# Fitting an antibody to a Streptomyces SGNH domain protein

Our target is an SGNH domain-containing protein from Streptomyces, or possibly one domain of it. The site is a mostly helical surface, where a patch of prolines and other hydrophobic residues lies beside a helix rich in polar and charged side chains.

Here is the target: MNAGLGGCGILLPVGKETPEACRKWPTRWPSYLQKYKPDAILLTVGFWDVTPQRLAGDKEAHDLTSPAHETAFRDRLNQAISLLTERNTPLYLMTSQQAGHPKYRSSALVMNRVLREASAKHPGVRLLDLRGQLCNDDGCPQVLAGTQVYDPTEHPTKPARARLANWALNAMFTKDGA

And here is the starting antibody Fv: VH: QVQLQESGPGLVKPSETLSLTCTVSGFSISNYDNHWVRQAPGKGLEWLGVIFSSGSTYYNTPFTSRLTISVDTSKNQFSLKLSSVTAADTAVYYCARTYYNKLGHWGQGTLVTVSS VL: EIVLTQSPDFQSVTPKEKVTITCRASQSVFPFLHWYQQKPDQSPKLLIKHATKLESGIPSRFSGSGSGTDFTLTINSLEAEDAATYYCQQNFNYPFTFGQGTKLEIK

Structure prediction before any mutation:
């Protein structure tokens, strides 16, 4: 079941730069967990959290390269993990591919570091390295293993999404789940 | 097993600085967020502040000018300093650690009396 | 700052009765509302996390409910050892805040 909204992160911004619907996960996720009682959860933190946003008390927007915003992200991630693992359900954290994008690289590297720290500290939480699946030593190719990865709007194509979904399911349900 | 223990003087004179140390065992202090909470005699719990695993701090609004929370990772300790104390600062002081952002592990508390 | 208001401040209760304590938040904090028990001369002890989830080792006579701004702690059949002060606490935003407390005594 996909309970996400396109691009939504877990930060709770106050500005109009991001959709208001993205701020409702604290209410929506408990309802979905009760209704669906999942056997495993994959958390993908969306695009908006690597972009400049305003949080409560900010005069201007900042991305995760700001120490205050890194701390806020870590705090919200801990809250999300606590909520999602309450019933001892396996939780997988997916790294952001945005670390391969020059515009968002610095912010996305901070996000991915915080995600790795969280998986190391929390039993039952594992990391899925999406960037490692989409990129190699030479960069992040448009075609990988014979599949067109991105459409003209830089979103994964339907075939690419299918391969990523299969990869994620295999990683979640094998001993190698990395 | 996780343990937290407060230590410091039980009596502090008005206008001086209250200084307490929390010694922890069973975990590395640099891996968790660590908090101070106090309770005046016969009163409720009052959250004072936190030192995050990053080293950053957040203090409750009434204490922003008087409170300092710091960490000594080599001794696995974190500490509280509250300057310019008055009788209103007489309380039992607790150190606490979060687990998944909840205050699940507490010290036994230490009474600090502010009196001439 | 998020203010938590408990009701009642004090309640004297006969053993085996059902006890209800409420906590109202000045803004929505669900699900990040927790309940603590504090016995005389002891540190607080976590009872209920995320409004409704019983902490490990806590007797099943305790339960929590609520959403949005209104939360309830229930003790379905009071035992003598439940005489204590109960606090709600939110960790939705900093600063963390506690309710003012509800003291339960045995008649």
């Amino acid at each position: 079941m996909n309970a996400g909204l396109g691009g939504c992160g877990i930060l709770l911004p106050v500005g109009k730069e991001t959709p208001e619907a993205c701020r409702k996960w604290p209410t929506r996720w408990p309802s979905y967990l009760q209704k669906y009682k999942p056997d495993a959860i994959l958390l993908t933190v969306g695009f908006w959290d690597v972009t400049p946003q305003r949080l409560a008390g900010d005069k201007e927007a900042h991305d995760l390269t700001s120490p205050a915003h890194e701390t806020a992200f870590r705090d919200r991630l801990n809250q999300a993990i606590s909520l999602l693992t309450e019933r001892n359900t396996p939780l997988y954290l997916m790294t952001s591919q945005q670390a391969g994008h020059p515009k968002y690289r610095s912010s996305a590297l901070v996000m991915n570091r915080v995600l790795r720290e969280a998986s190391a500290k929390h039993p039952g939480v594992r990391l899925l390295d999406l960037r490692g699946q989409l990129c190699n030593d030479d960069g992040c190719p448009q075609v990988l293993a014979g599949t067109q990865v991105y459409d003209p709007t830089e979103h994964p194509t339907k075939p690419a999404r299918a391969r990523l979904a299969n990869w994620a399911l295999n990683a979640m349900f094998t001993k190698d789940g990395a | 097993q996780v343990q937290l223990q407060e230590s410091g003087p039980g009596l502090v004179k008005p206008s001086e600085t209250l200084s307490l140390t929390c010694t922890v065992s069973g975990f590395s202090i640099s891996n968790y967020d660590n908090h101070w909470v106090r309770q005046a005699p016969g009163k409720g719990l009052e959250w004072l502040g936190v030192i995050f695993s990053s080293g950053s701090t957040y203090y409750n609004t009434p204490f922003t000018s008087r409170l300092t929370i710091s960490v000594d990772t080599s001794k696995n300790q974190f500490s509280l300093k509250l300057s310019s104390v008055t009788a209103a600062d007489t309380a039992v002081y607790y150190c606490a650690r979060t687990y998944y952002n909840k205050l699940g592990h507490w010290g036994q508390g230490t009474l600090v009396t502010v009196s001439s | 700052e998020i203010v938590l208001t408990q009701s009642p401040d004090f309640q004297s209760v006969t053993p085996k009765e059902k006890v209800t304590i409420t906590c109202r938040a000045s803004q929505s904090v669900f699900p990040f509302l927790h309940w603590y028990q504090q016995k005389p001369d002891q540190s607080p002890k976590l009872l209920i996390k995320h409004a409704t989830k019983l902490e490990s080792g806590i007797p099943s006579r305790f339960s929590g409910s609520g959403s949005g701004t209104d939360f309830t702690l229930t003790i379905n059949s009071l035992e003598a050892e439940d005489a204590a002060t109960y606090y709600c606490q939110q960790n939705f935003n900093y600063p963390f805040t506690f309710g003012q407390g509800t003291k339960l005594e045995i008649k």

Every structure and outcome here is computed, and none has been checked by experiment. Numbering runs sequentially along each chain. I call antibody residues heavy or light, and the best design so far is the parent sequence.

## Around the binding loops

We begin in CDR-L3 with light Phe92Gln/Asn93Leu, which ranks worse than the parent sequence. In the parent, light Phe92 rests against target Leu12 and Pro26, while its backbone and light Asn93 hydrogen-bond to target Arg76. A leucine side chain cannot make such a bond, which may matter, but this design has no reliable pose in which to check.

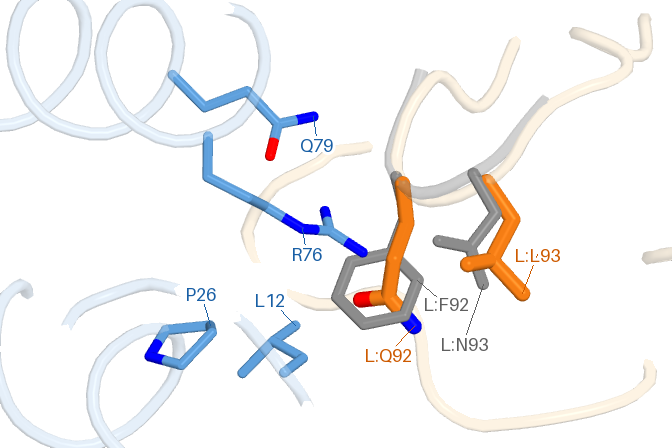
Light Phe92Gln/Asn93Leu is overlaid on the parent's pose near target Leu12, Pro26 and Arg76, with old side chains gray, new ones orange and target residues blue. Throughout, dashed lines are the polar contacts of just the one model drawn; only those that persist from model to model count as bonds in the text.

Heavy Phe52Asn with light Phe92Trp also scores below the parent. One substitution removes the CDR-H2 ring that lies against target Thr71, and the other enlarges the ring beside target Leu12 and Pro26. The new complex is too uncertain to interpret, and either change could be responsible.

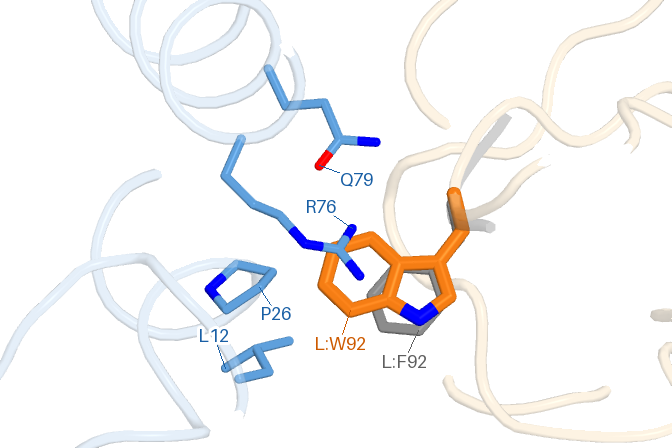
Light Phe92Trp is shown with target Leu12, Pro26, Arg76 and Gln79.

In CDR-L1, light Pro31Met is predicted to weaken binding. The proline nestles against target Pro26, Pro30 and Leu83. We cannot place the methionine with confidence, but a compact ring that also stiffens the loop plausibly suits this patch better than a long, flexible chain.

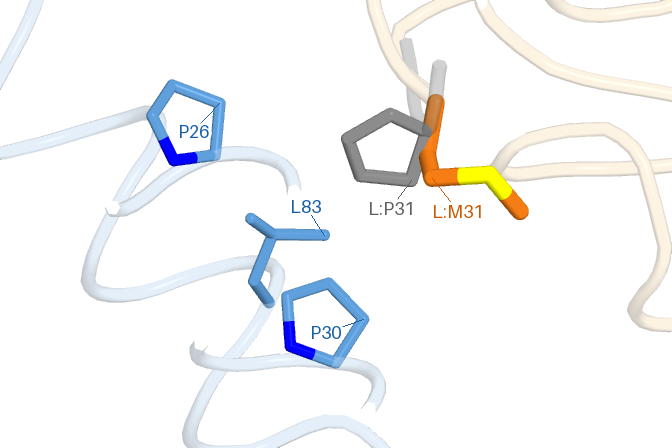
Light Pro31Met appears beside target Pro26, Pro30 and Leu83.

Next, heavy Phe52Gly with light His50Trp ranks worse. Glycine leaves no side chain to meet target Thr71. In CDR-L2, the parent's light His50 hydrogen-bonds to target Ser82 and touches target Glu86, and tryptophan may be too bulky there. No dependable pose emerges, and the two effects cannot be separated.

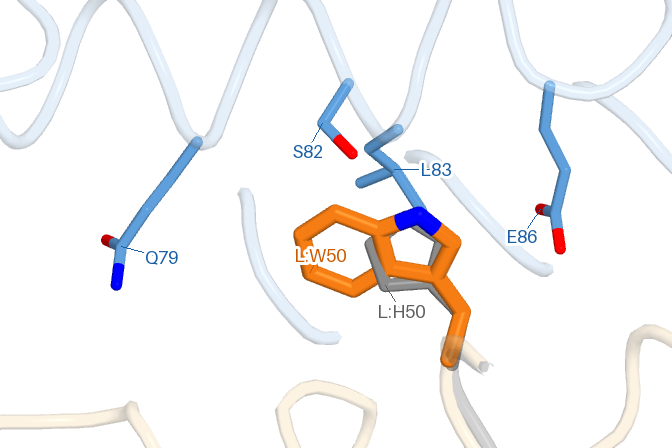
Light His50Trp is overlaid on the parent's pose near target Ser82, Leu83 and Glu86.

Combine heavy Asn101Tyr with light Tyr94Phe, and the design is predicted to bind worse. Heavy Asn101, in CDR-H3, hydrogen-bonds to the backbone of target Asp75 and lies against target Asn78 and Gln79, while light Tyr94 only grazes that aspartate. Losing the small amide or the hydroxyl could hurt, though the new contacts are unresolved. We still hold the starting sequence.

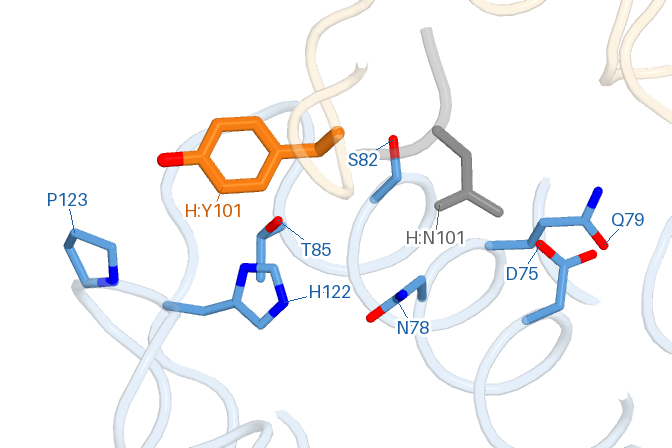
Heavy Asn101Tyr is overlaid on the parent's pose among target residues including Asp75, Asn78 and Gln79.

## CDR-L3 and CDR-H2

Light Phe92Met scores above the parent sequence and replaces it. The backbone hydrogen bond to target Arg76 survives, the ring's packing against target Leu12 and Pro26 goes, and light Tyr94 settles against target Asp75. Perhaps a flexible side chain lets the loop adjust in this particular sequence.

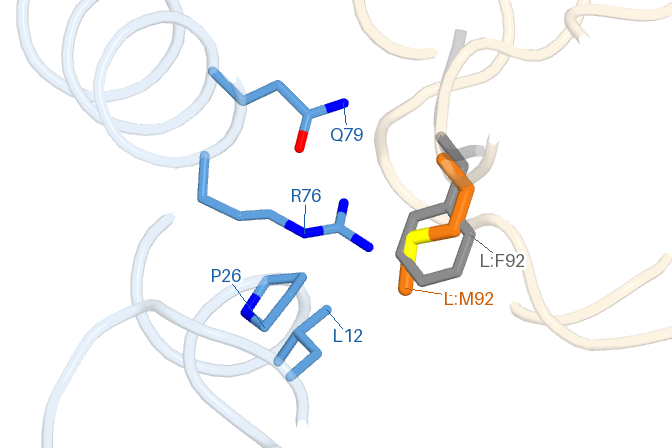
Light Phe92Met is drawn with target Leu12, Pro26, Arg76 and Gln79.

On that background, heavy Phe52Tyr/Tyr58Leu is predicted to strengthen binding, and we keep both. Heavy Tyr52 still meets target Thr71, and now also packs against and hydrogen-bonds to target Asp75. Elsewhere, heavy Asn101 and light Tyr94 lose hydrogen bonds to that aspartate, while the backbone of light Met92 gains one to target Gln79.

Heavy position 58 makes no lasting contact with either side chain. A hydroxyl meeting a carboxylate is therefore the tempting explanation, but the paired substitutions do not isolate it.

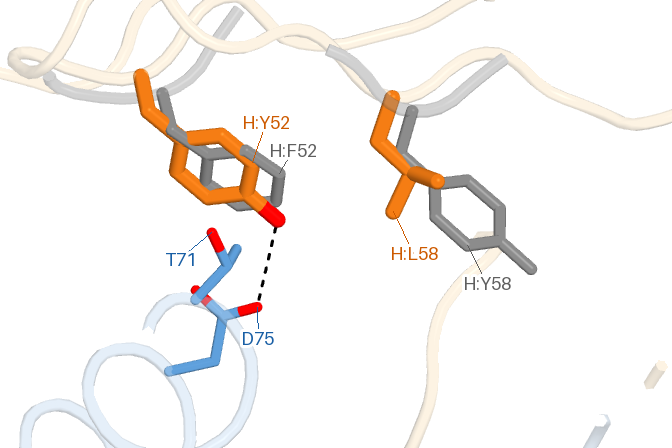
Heavy Phe52Tyr/Tyr58Leu is shown with target Thr71 and Asp75.

Now take light Phe96Trp, which ranks better and is carried forward. Neither ring steadily touches the target, so direct contact does not explain the gain. Elsewhere, heavy Tyr100 picks up target Thr85 and a hydrogen bond to the backbone of target Gly124, and light Phe32 reaches target Leu83. Heavy Asp33 no longer sits close to the like charge of target Asp75, although heavy Lys102 loses its bond to target Ser82. The larger ring may be shifting how the loops sit together.

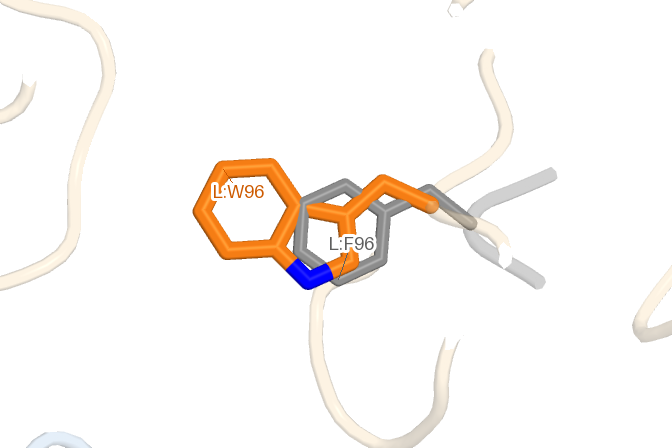
Light Phe96Trp is shown with no target residue close enough to draw.

## The light chain's face

With light Pro31Ile, the design scores far below the parent sequence. Isoleucine keeps target Pro30 and Leu83 but loses target Pro26. Its neighbor, light Phe30, moves from target Thr27 and Pro30 onto Pro26, and heavy Tyr52 gains target Arg74. Since methionine and isoleucine both fall short, I infer that proline's shape matters beyond being hydrophobic.

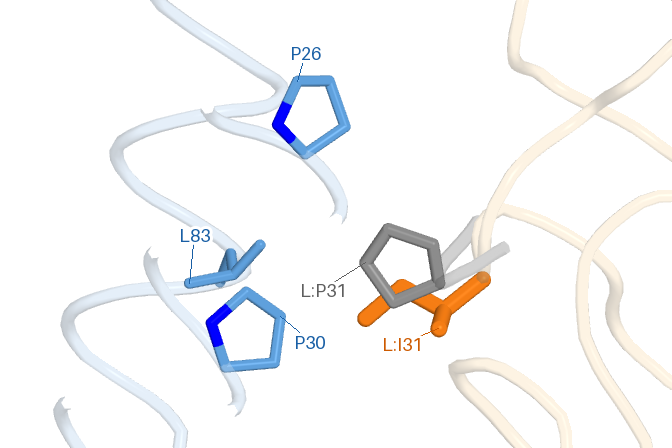
Light Pro31Ile appears with target Pro26, Pro30 and Leu83.

The reversion, light Met92Phe, ranks about the same, so methionine stays. The ring regains target Leu12, and the backbone bonds to target Arg76 and Gln79 hold with either residue. Methionine's earlier advantage seems to depend on the surrounding sequence.

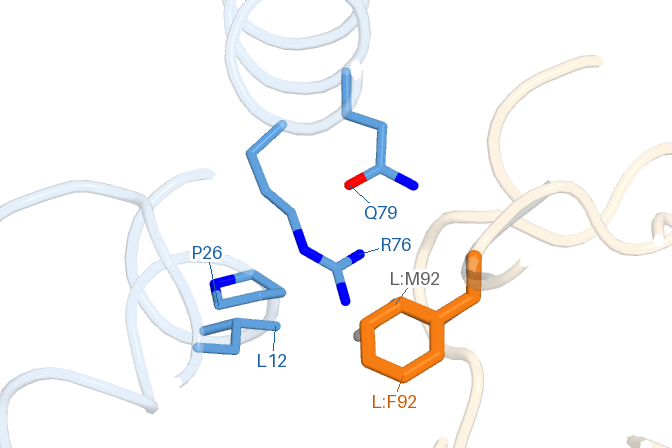
Light Met92Phe is shown beside target Leu12, Pro26, Arg76 and Gln79.

Light His50Tyr is predicted to bind far worse. In the current parent, the histidine hydrogen-bonds to target Ser82 and Glu86 and packs against target Ser82 and Leu83. With tyrosine, no trustworthy pose is found. This time the substitution stands alone, suggesting that a larger ring cannot reproduce histidine's close polar fit.

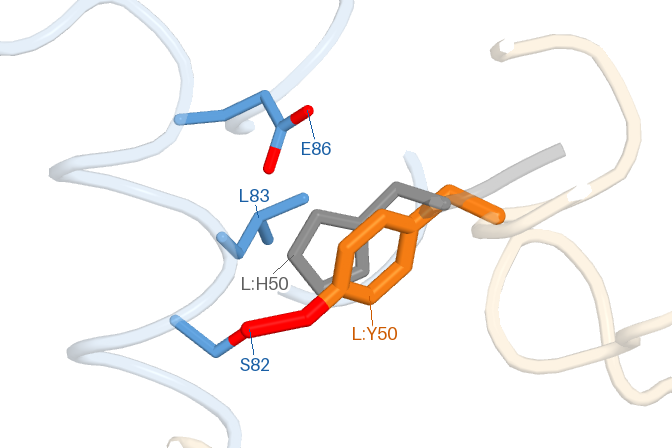
Light His50Tyr is drawn with target Ser82, Leu83 and Glu86.

Light Lys53Ile/Tyr94Ser scores above the parent and takes its place. In CDR-L2, lysine only brushes target Glu86 and Arg87, whereas isoleucine packs against the glutamate. In CDR-L3, serine trades tyrosine's packing against target Asp75 for a hydrogen bond, a natural job for a short hydroxyl side chain.

Across the interface, heavy Asp33 gains a hydrogen bond to target Asn78 and contact with target Lys121, and heavy Tyr52 reaches target Arg74. We can credit only the pair.

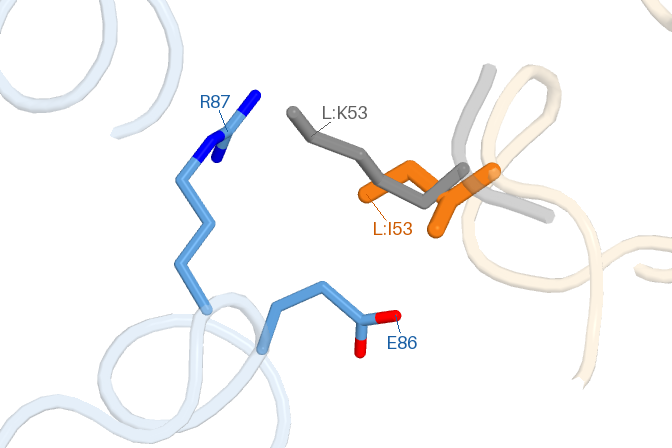
Light Lys53Ile is shown with target Glu86 and Arg87.

## The aromatic residues of CDR-H3 and CDR-L1

Heavy Tyr100Asn leaves predicted binding about unchanged, and the parent sequence stands. Tyrosine lies across target Ile81, Thr85, His122 and Pro123 and bonds to the backbone of target Gly124. Asparagine instead touches target Ser82 and hydrogen-bonds to target Thr85 and His122, while heavy Asp33 loses its packing against target Lys121. The new polar contacts might offset the losses, or the ring may contribute little.

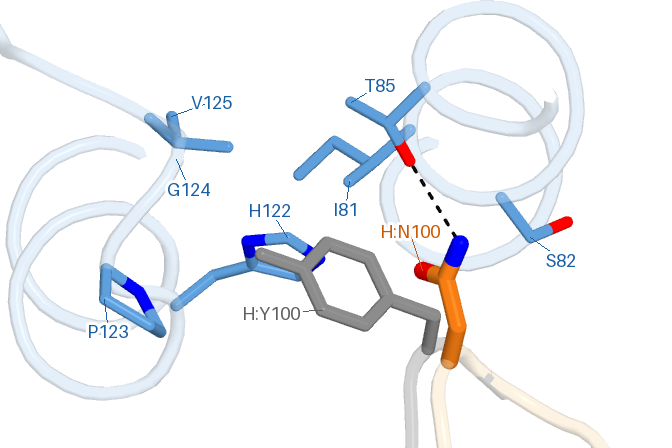
Heavy Tyr100Asn appears among target residues including Ile81, Ser82, Thr85 and His122.

Light Phe32Leu scores level with the parent and is not adopted. Leucine keeps target Gln79 and Leu83 but gives up target Trp25. Also lost are the salt bridge from heavy Lys102 to target Glu86, and the packing of light Pro31 and Met92 against target Pro30 and Pro26, respectively. A smaller hydrophobic residue apparently suffices, though the contacts do not tell us why those losses cost so little.

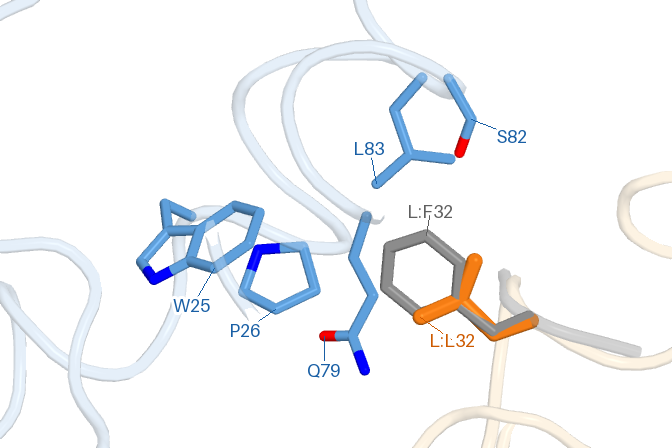
Light Phe32Leu is shown near target Trp25, Gln79 and Leu83.

Heavy Tyr100Ser ranks about even with the parent too, so tyrosine remains. Serine scarcely reaches target Ser82 and Thr85, and heavy Asp33 again loses its packing against target Lys121. With so little replacing the ring, the simpler reading of both substitutions is that this side chain adds little overall, however extensive its contacts look.

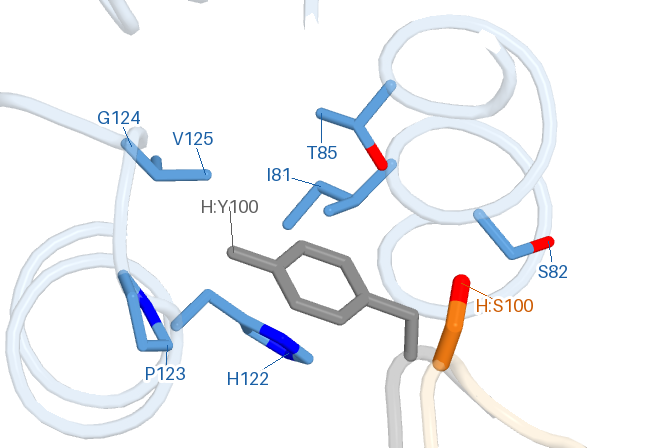
Heavy Tyr100Ser is drawn among target residues including Ser82, Thr85, His122 and Gly124.

## The whole interface

The best design carries heavy Phe52Tyr/Tyr58Leu and light Lys53Ile/Phe92Met/Tyr94Ser/Phe96Trp. It ranks far better than the start, and its interface is predicted with moderate confidence.

Here is its sequence: VH: QVQLQESGPGLVKPSETLSLTCTVSGFSISNYDNHWVRQAPGKGLEWLGVIYSSGSTLYNTPFTSRLTISVDTSKNQFSLKLSSVTAADTAVYYCARTYYNKLGHWGQGTLVTVSS VL: EIVLTQSPDFQSVTPKEKVTITCRASQSVFPFLHWYQQKPDQSPKLLIKHATILESGIPSRFSGSGSGTDFTLTINSLEAEDAATYYCQQNMNSPWTFGQGTKLEIK

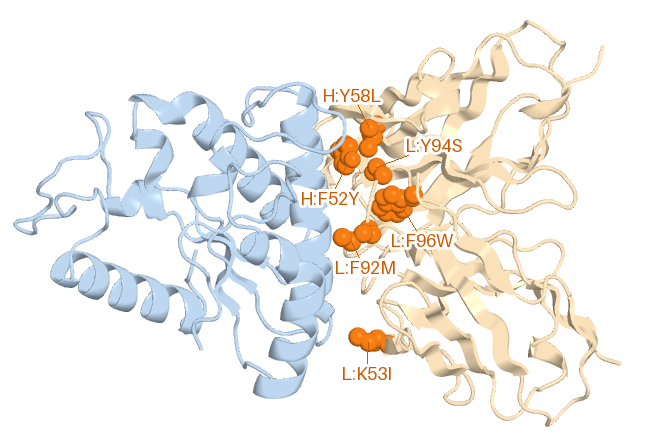
The final complex shows the target in pale blue and the antibody in pale orange, with side chains that differ from the start as orange spheres.

So what does this target want? Most clearly, the predictions favor compact proline at light 31, against target Pro26, Pro30 and Leu83, and histidine at light 50, bonding to target Ser82 and Glu86. They also favor tryptophan at light 96, apparently for an indirect effect.

Around target Asp75, the favored designs offer hydroxyls from heavy Tyr52 and light Ser94. These arrive with heavy Leu58 and light Ile53, respectively, so their individual worth is uncertain. In the final model, light Asn93 and the backbone of light 91 and 92 supply hydrogen bonds to target Arg76 and Gln79. Charges are matched as well: light Lys49 and heavy Lys102 pair with target Glu86, and heavy Asp33 with target Lys121.

The predictions leave room for tyrosine, asparagine or serine at heavy 100, phenylalanine or leucine at light 32, and, in the improved background, methionine or phenylalanine at light 92. They argue against bulkier hydrophobic residues at light 31 and larger rings at light 50. More tentatively, since the evidence comes from paired substitutions, they discourage removing the ring at heavy 52 or the asparagines at heavy 101 and light 93.